The binding site on this four helix bundle protein from a Deltaproteobacteria bacterium posed an awkward chemical problem. Its helices carry arginines and aspartates right beside small hydrophobic patches, so a binder has to cover nonpolar surface without stranding charges that would otherwise be in water.

The target sequence: MTALTRPALGGGGAASRAKELQVQNFQCYQLSIGAVRMVRPLIERIEVHDRDLGRQLRRCVSSVPLNVAEGSRSAGRNRQARYANAMGSARESTACLETAEALGYLGADELPVAVDRLDHIVAILFRLCR

The starting nanobody: EVQLVESGGGVVQPGGSLRLSCAASGFDFEFYAMYWYRQAAGIERELIARIASDGTAKYVDSVKGRFTISRDNSENTMYLQMNSLRAEDTGLYYCAKIDFYEDSVGAEIIWGQGTLVTVSS

Backbone model:
């Protein structure tokens, strides 16, 4: 058994919360790049059947880390908008994968890990938007 | 370290109900989807339910309408309410989470110890 996500954060007051958010932003970017790597072979399989759906997934999954990166350099409403865009793109990526499975391009057993990573990214982004 | 501890298993008659719990520690529970799997004798573990970090649930067809997955993020606990139990629901029930490798596409499933559910007449 190997535990791989290990940011060490203290909990408590407002200062500890701000530090947690900083660490979560960096982790979110790393996870989004990992999501792109994870989804790439699925895109290639989808494109055998449906170029338009594959192109849509490629566009939305790649948008996630780009918006996370822009959000990390932004503040206030601009940061919120970038993180909201990243959340939307991650949810759209999940929808593309689920659509591909429903259409028979992917097996149901191929989705859980990618969908789980996208869900985790969305959860972090939701906290960062607040 | 990540720990998942199931409880609530037992022996029930067909048509009965049980509520399973999974107490989680060692990670930021609210940011992760959580899973229930079950394993009947001689069969590989099968996914039966998933609950996303936002509470959205999905089920395999064989348990839809009978089982309800839920979570309490303030208590770091996931639940499985099992109603209308059948003999074929007998097995070890595991909670699980997925850990991602930091610098790769790899992942592994972290399992609890399992809790036994026996449905017998």
């Amino acid at each position: 058994m190997t535990a791989l996500t290990r940011p060490a954060l203290g909990g408590g007051g407002a200062a500890s919360r701000a530090k947690e958010l900083q660490v979560q932003n960096f982790q979110c970017y790393q996870l989004s790049i990992g999501a792109v790597r994870m989804v790439r072979p699925l895109i290639e399989r989808i494109e055998v059947h449906d170029r338009d759906l594959g192109r849509q997934l490629r566009r939305c999954v790649s948008s996630v880390p780009l918006n996370v990166a822009e959000g990390s350099r932004s503040a206030g409403r601009n940061r919120q908008a970038r993180y909201a865009n990243a959340m939307g793109s991650a949810r759209e990526s999940t929808a593309c994968l689920e659509t591909a499975e429903a259409l028979g391009y992917l097996g149901a057993d191929e989705l859980p890990v990618a969908v789980d990573r996208l869900d985790h990214i969305v959860a972090i982004l939701f906290r960062l938007c607040r | 370290e990540v720990q998942l501890v199931e409880s609530g298993g037992g022996v029930v008659q067909p048509g009965g109900s049980l509520r399973l719990s999974c107490a989680a520690s060692g990670f930021d529970f609210e940011f992760y989807a959580m899973y229930w799997y079950r394993q009947a004798a001689g069969i590989e573990r099968e996914l039966i339910a998933r609950i996303a970090s936002d509470g959205t649930a999905k089920y395999v067809d064989s348990v839809k309408g009978r089982f309800t997955i839920s979570r309490d993020n303030s208590e770091n606990t996931m639940y499985l309410q099992m109603n209308s139990l059948r003999a074929e629901d007998t097995g070890l029930y595991y909670c699980a989470k997925i850990d991602f490798y930091e610098d790769s596409v790899g992942a592994e499933i972290i399992w609890g110890q399992g809790t036994l559910v026996t449905v017998s007449s």

All structures and outcomes here were computed predictions, not measurements. Numbering is sequential along each chain, without an antibody scheme, and residues belong to the binder unless assigned to the target. Each mutant was built on and compared with the baseline, the best design up to that point.

## Tyr101Asp

Tyr101, in CDR3, only grazed target Thr2, Leu4 and Arg117. Honestly, the Tyr101Asp mutant looked like a wash in the prediction, and it was set aside. Asp101 made a backbone hydrogen bond with target Arg117 but no salt bridge, so the new charge apparently added little.

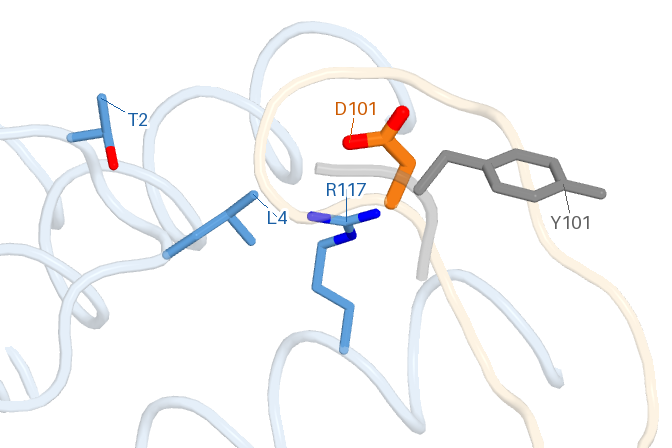
Tyr101Asp near target Thr2, Leu4 and Arg117, with the old side chain gray, the new one orange and target residues blue. Each close-up shows one of several predicted models, with close polar atoms joined by dashes; the text counts only contacts that most of the models share.

## Arg50Tyr

Arg50, in CDR2, brushed target Val115, Asp116 and Asp119. The predicted effect of Arg50Tyr on binding was favorable, and this became the baseline. Tyr50 itself only skimmed target Glu98 and Val115, but Ile98 now rested on target Pro112, and Ala107 on target Val113. Removing a poorly paired charge may have let the neighboring surface settle closer.

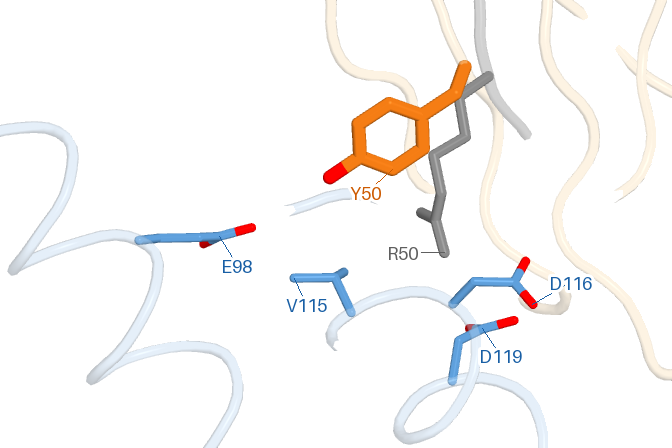
Arg50Tyr with target Glu98, Val115, Asp116 and Asp119.

## Tyr32Phe

Tyr32, in CDR1, lay against target His120 and hydrogen-bonded to it. Following Tyr32Phe, the target was predicted to be bound about as well as by the baseline, so tyrosine stayed. Phe32 kept the ring contact without the hydrogen bond, suggesting that the hydroxyl was dispensable.

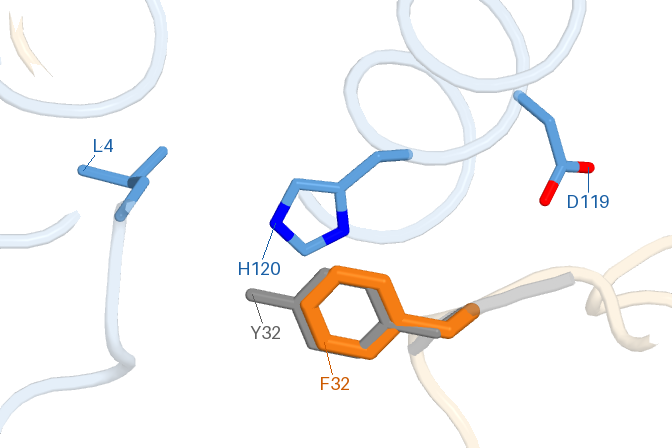
Tyr32Phe beside target Asp119 and His120.

## Phe31Leu

Phe31, in CDR1, covered target His120, Ala123 and Arg127, with a backbone hydrogen bond to the histidine. Compared with the baseline, Phe31Leu produced much tighter modelled binding and was carried forward.

Leu31 kept those contacts and added target Ile124, while Asp28 gained a salt bridge to target Arg127. The recently acquired Ile98 and Ala107 contacts disappeared. Leucine probably fitted this helical surface better than a rigid ring did.

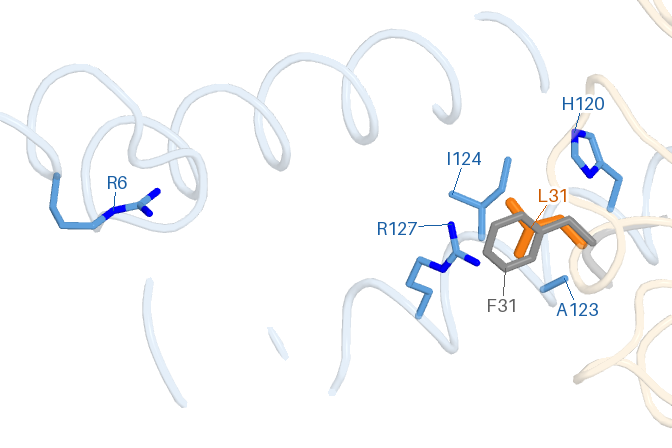
Phe31Leu among target His120, Ala123, Ile124 and Arg127.

## Val105Pro

Val105, in CDR3, sat against target Arg37 and Met38. In the Val105Pro mutant, predicted binding was preserved, and the baseline stood. Proline touched the same two residues, so either compact nonpolar side chain seemed to serve.

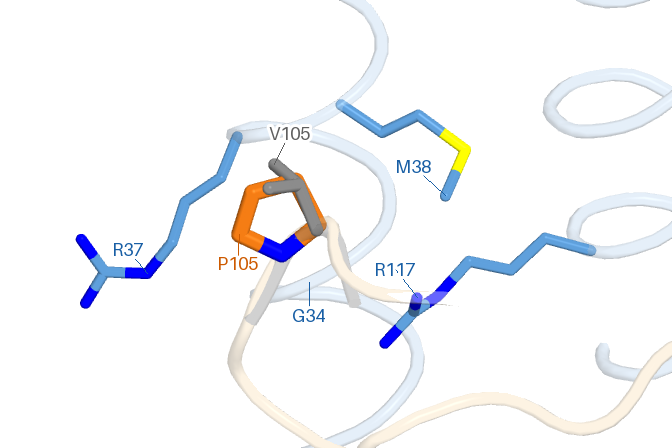
Val105Pro beside target Arg37 and Met38.

## Ala33Gly + Tyr35Trp + Phe100Val

In CDR1, Ala33 grazed target Asp116 and Asp119, while Tyr35 leaned on and hydrogen-bonded to target Asp116. In CDR3, Phe100 contacted target Met38, Asp116 and Arg117. The Ala33Gly + Tyr35Trp + Phe100Val mutant looked like a draw in the model and was not kept.

Gly33 made a backbone hydrogen bond to target Asp119. Trp35 retained the tyrosine's interactions and reached target Pro112, and Val100 touched target Leu31 and Arg117. Gains may have offset the loss of the phenyl ring, but the contributions could not be separated.

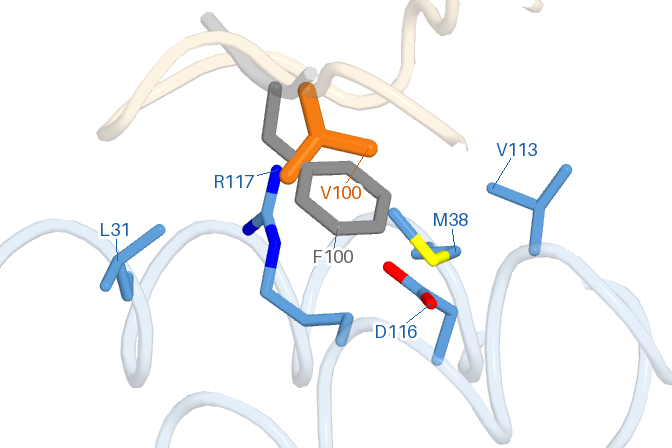
Phe100Val with target Leu31, Met38, Asp116 and Arg117.

## Asp28Asn

Asp28, in CDR1, formed a salt bridge with target Arg127. The computed effect of Asp28Asn on binding was detrimental, so aspartate stayed. Asn28 scarcely reached that arginine, and binder Leu31 lost contact with it too. Because asparagine is nearly the same size, the missing charge was the likely cause.

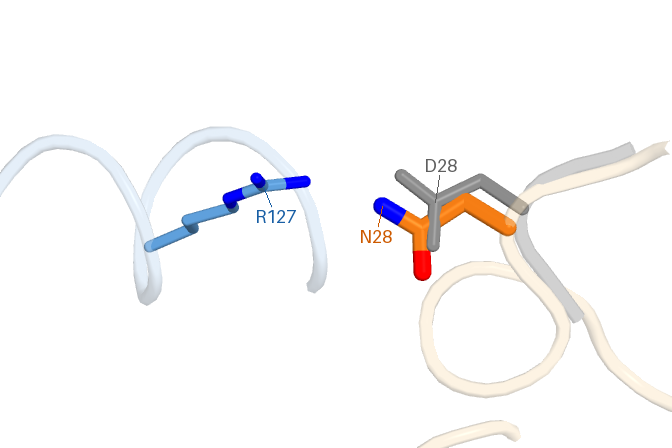
Asp28Asn beside target Arg127.

## Ser53Phe

Ser53, in CDR2, held target Asp119 through backbone and side-chain hydrogen bonds. Following Ser53Phe, expected binding roughly matched the baseline, which was retained. Phe53 kept the backbone bond and spread over target Asp119, Val122, Ala123 and Phe126, plausibly trading a polar interaction for packing of similar worth.

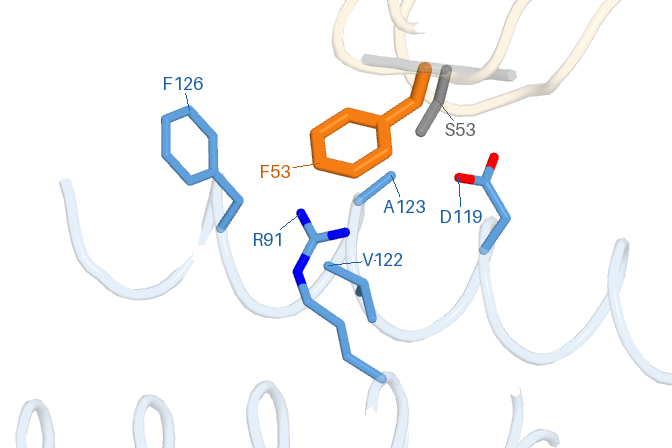
Ser53Phe with target Asp119, Val122, Ala123 and Phe126.

## Ser53Thr + Tyr101Asp + Val105Pro

In this baseline, Ser53 hydrogen-bonded to target Asp119, Tyr101 had a backbone bond to target Arg117, and Val105 touched target Arg37 and Met38. Ser53Thr + Tyr101Asp + Val105Pro produced tighter predicted binding, and all three mutations entered the baseline.

Thr53 kept both of serine's hydrogen bonds while nestling against target Asp119 and Ala123. Asp101 and Pro105 kept their predecessors' contacts, and Phe100 gained target Leu31 and His120. Threonine's extra methyl was a tempting explanation, since the other two mutations had been neutral singly, but it was never tested alone.

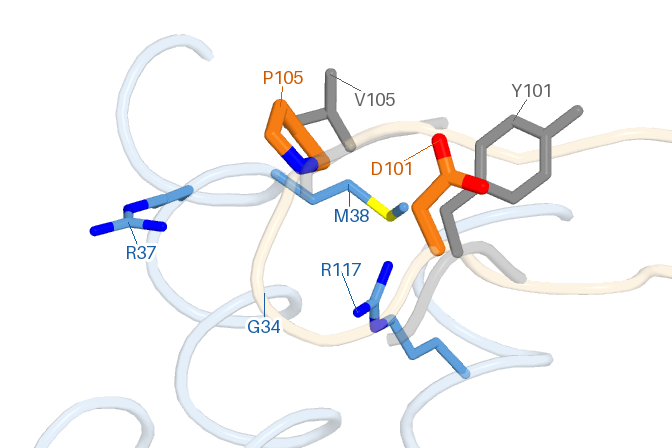
Val105Pro and Tyr101Asp with target Gly34, Arg37, Met38 and Arg117.

## Leu31Val + Tyr35Asn + Ser104Asp

Leu31 covered target Ala123, Ile124 and Arg127, Tyr35 engaged target Asp116, and Ser104 in CDR3 had a backbone bond to target Arg117. In the Leu31Val + Tyr35Asn + Ser104Asp mutant, predicted binding was diminished, and it was dropped.

Val31 touched target His120 but no longer reached target Arg127. Asn35 still hydrogen-bonded to target Asp116 without packing against it, and Asp104 kept the backbone bond. The shorter side chains at 31 and 35 may have left the helix less well covered.

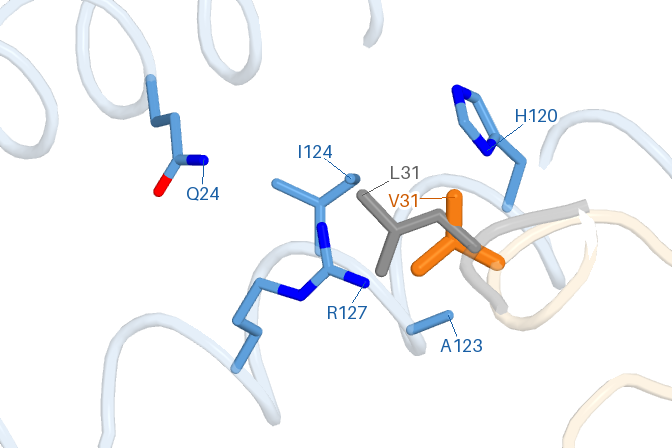
Leu31Val among target His120, Ala123, Ile124 and Arg127.

## Glu30Asp + Leu31Gln + Asp101Tyr

Glu30, in CDR1, formed a salt bridge with target Arg127, Leu31 occupied the adjoining nonpolar patch, and Asp101 had a backbone bond to target Arg117. Frankly, the Glu30Asp + Leu31Gln + Asp101Tyr mutant looked like a large step backward in the prediction and was discarded.

The binder could not be placed reliably, leaving no contacts to interpret. My guess was that a polar amide suited the patch poorly and that the shorter acid reached the arginine less easily.

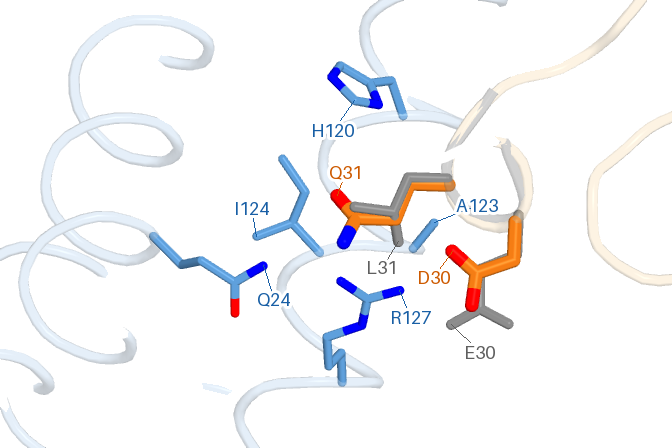
Leu31Gln and Glu30Asp, overlaid on the earlier design's pose, with target His120, Ala123, Ile124 and Arg127.

## Asp103Glu

Asp103, in CDR3, touched target Gln30 and Ile33 and held target Arg37 by a salt bridge and a backbone hydrogen bond. The modelled effect of Asp103Glu on binding was neutral, leaving the baseline unchanged. Glu103 kept only the backbone bond and the contact with target Gln30, so the salt bridge appeared to be worth little.

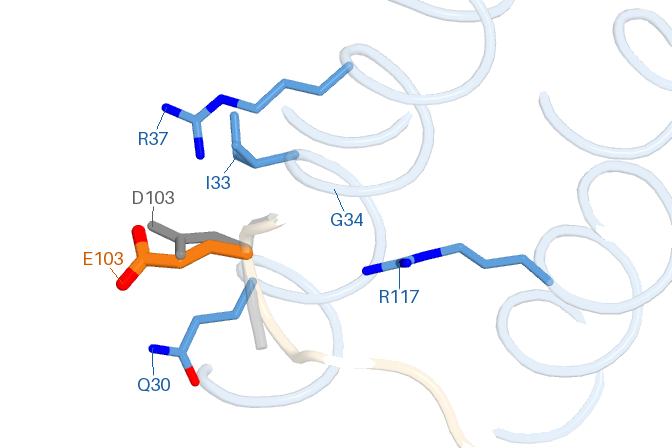
Asp103Glu with target Gln30, Ile33 and Arg37.

## Tyr35Arg

Tyr35 supplied both packing and a hydrogen bond at target Asp116. Following Tyr35Arg, the target was expected to be bound about as well as before, and tyrosine remained. Arg35 formed a salt bridge with that aspartate and lay against target Pro112, while Phe100 exchanged target Leu31 and Met38 for target Val113. A long hydrogen-bond donor seemed an adequate substitute.

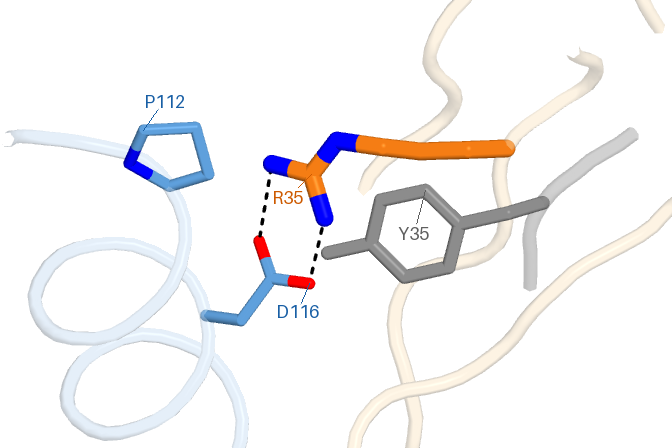
Tyr35Arg beside target Pro112 and Asp116.

## Ile98Leu + Asp103Pro + Gly106Asp

Within CDR3, Ile98 rested on target Val113 and Asp116, Asp103 engaged target Gln30, Ile33 and Arg37, and Gly106 brushed target Arg117. Compared with the baseline, Ile98Leu + Asp103Pro + Gly106Asp produced roughly equivalent computed binding and was not adopted.

Leu98 packed as isoleucine had. Pro103 lost the salt bridge but kept the other contacts and added a backbone-to-backbone hydrogen bond with target Gly34. Asp106 gained a backbone bond to target Arg117 as Asp101 lost its own. The loop seemed to have found a comparable arrangement.

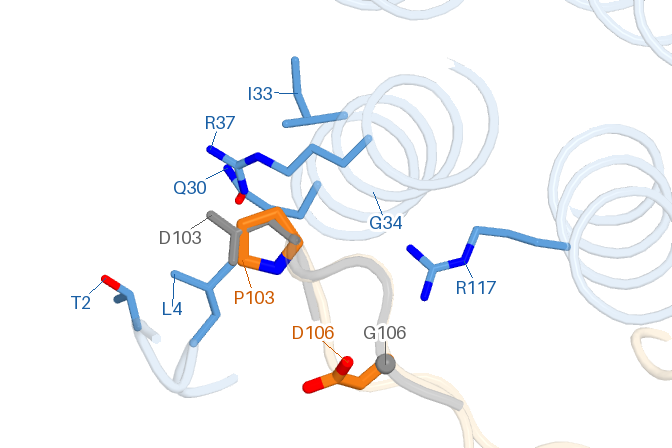
Asp103Pro and Gly106Asp with target Gln30, Ile33, Gly34, Arg37 and Arg117.

## Tyr35Val + Ile98Lys + Asp103Asn

Tyr35 and Ile98 both lay against target Asp116, while Asp103 paired with target Arg37. In the Tyr35Val + Ile98Lys + Asp103Asn mutant, predicted binding was sharply diminished, and the baseline stood.

Val35 made no consistent contact, and Asn103 merely grazed target Gln30. Lys98 kept the packing and added a salt bridge to target Asp116, which evidently could not rescue the combination. Lost contacts on two helices, or the cost of burying lysine, could have been responsible.

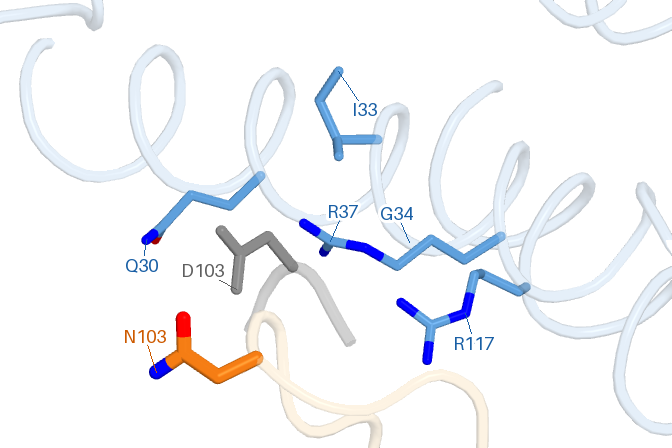
Asp103Asn with target Gln30, Ile33 and Arg37.

## Leu31Phe + Tyr35Phe + Ser104Asn

Leu31 sat on target Ala123, Ile124 and Arg127, Tyr35 hydrogen-bonded to target Asp116, and Ser104 had a backbone bond to target Arg117. The Leu31Phe + Tyr35Phe + Ser104Asn mutant honestly looked like a major setback in the model and was rejected.

The binder shifted on the target. Phe31 still covered its patch, but Asp28 and Glu30 lost their salt bridges to target Arg127. Phe35 touched target Pro112 and Asp116 without a hydrogen bond, and Asn104 had no stable partner. The result agreed with the earlier preference for leucine at 31, although all three mutations may have contributed.

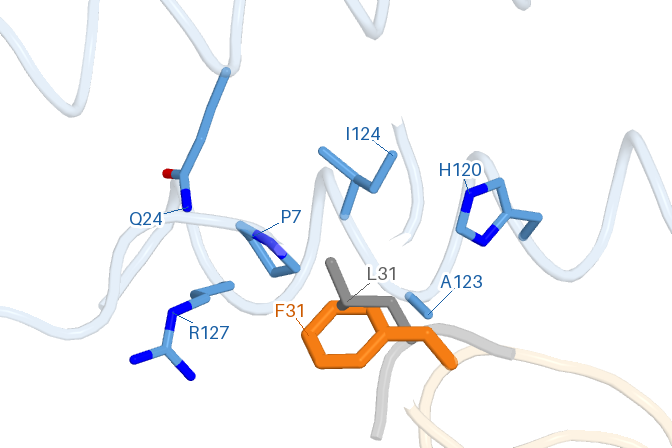
Leu31Phe among target His120, Ala123, Ile124 and Arg127.

## What the predictions favored

The best design carried Phe31Leu + Arg50Tyr + Ser53Thr + Tyr101Asp + Val105Pro. Its interface was modelled with confidence, and its predicted binding was far better than that of the starting nanobody.

Its sequence: EVQLVESGGGVVQPGGSLRLSCAASGFDFELYAMYWYRQAAGIERELIAYIATDGTAKYVDSVKGRFTISRDNSENTMYLQMNSLRAEDTGLYYCAKIDFDEDSPGAEIIWGQGTLVTVSS

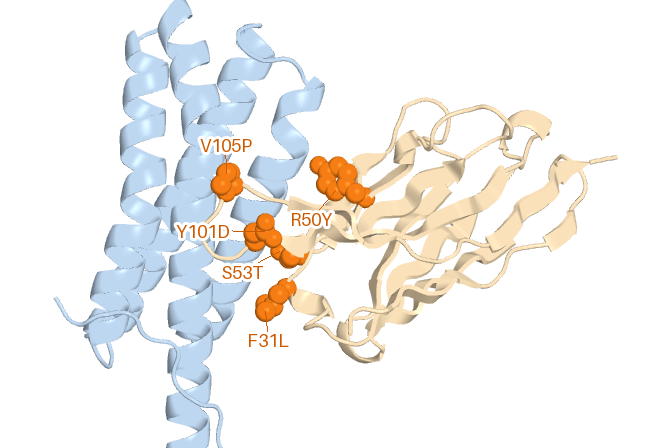
The whole final complex, with the target pale blue, the binder pale orange and side chains that differ from the start as orange spheres.

The clearest preferences lay in CDR1. The predictions favored leucine at 31 against target Ala123 and Ile124, and an acid at 28 joining Glu30 at target Arg127. Position 35 accepted large hydrogen-bond donors facing target Asp116: tyrosine, arginine or, in combination, tryptophan. In CDR2, tyrosine was preferred to arginine at 50, and the best design used threonine at 53 for both hydrogen bonding and packing at target Asp119.

CDR3 was more forgiving. It supplied nonpolar side chains at 98, 100 and 105 around target Val113 and Met38, together with backbone hydrogen bonds to target Arg37 and Arg117, and it did not require a salt bridge from 103.

The predictions argued most directly against phenylalanine at 31 and against neutralizing Asp28. Less certainly, because they appeared only in combinations, the choices to avoid included a smaller or polar residue at 31, a short side chain or one unable to hydrogen-bond at 35, and lysine at 98.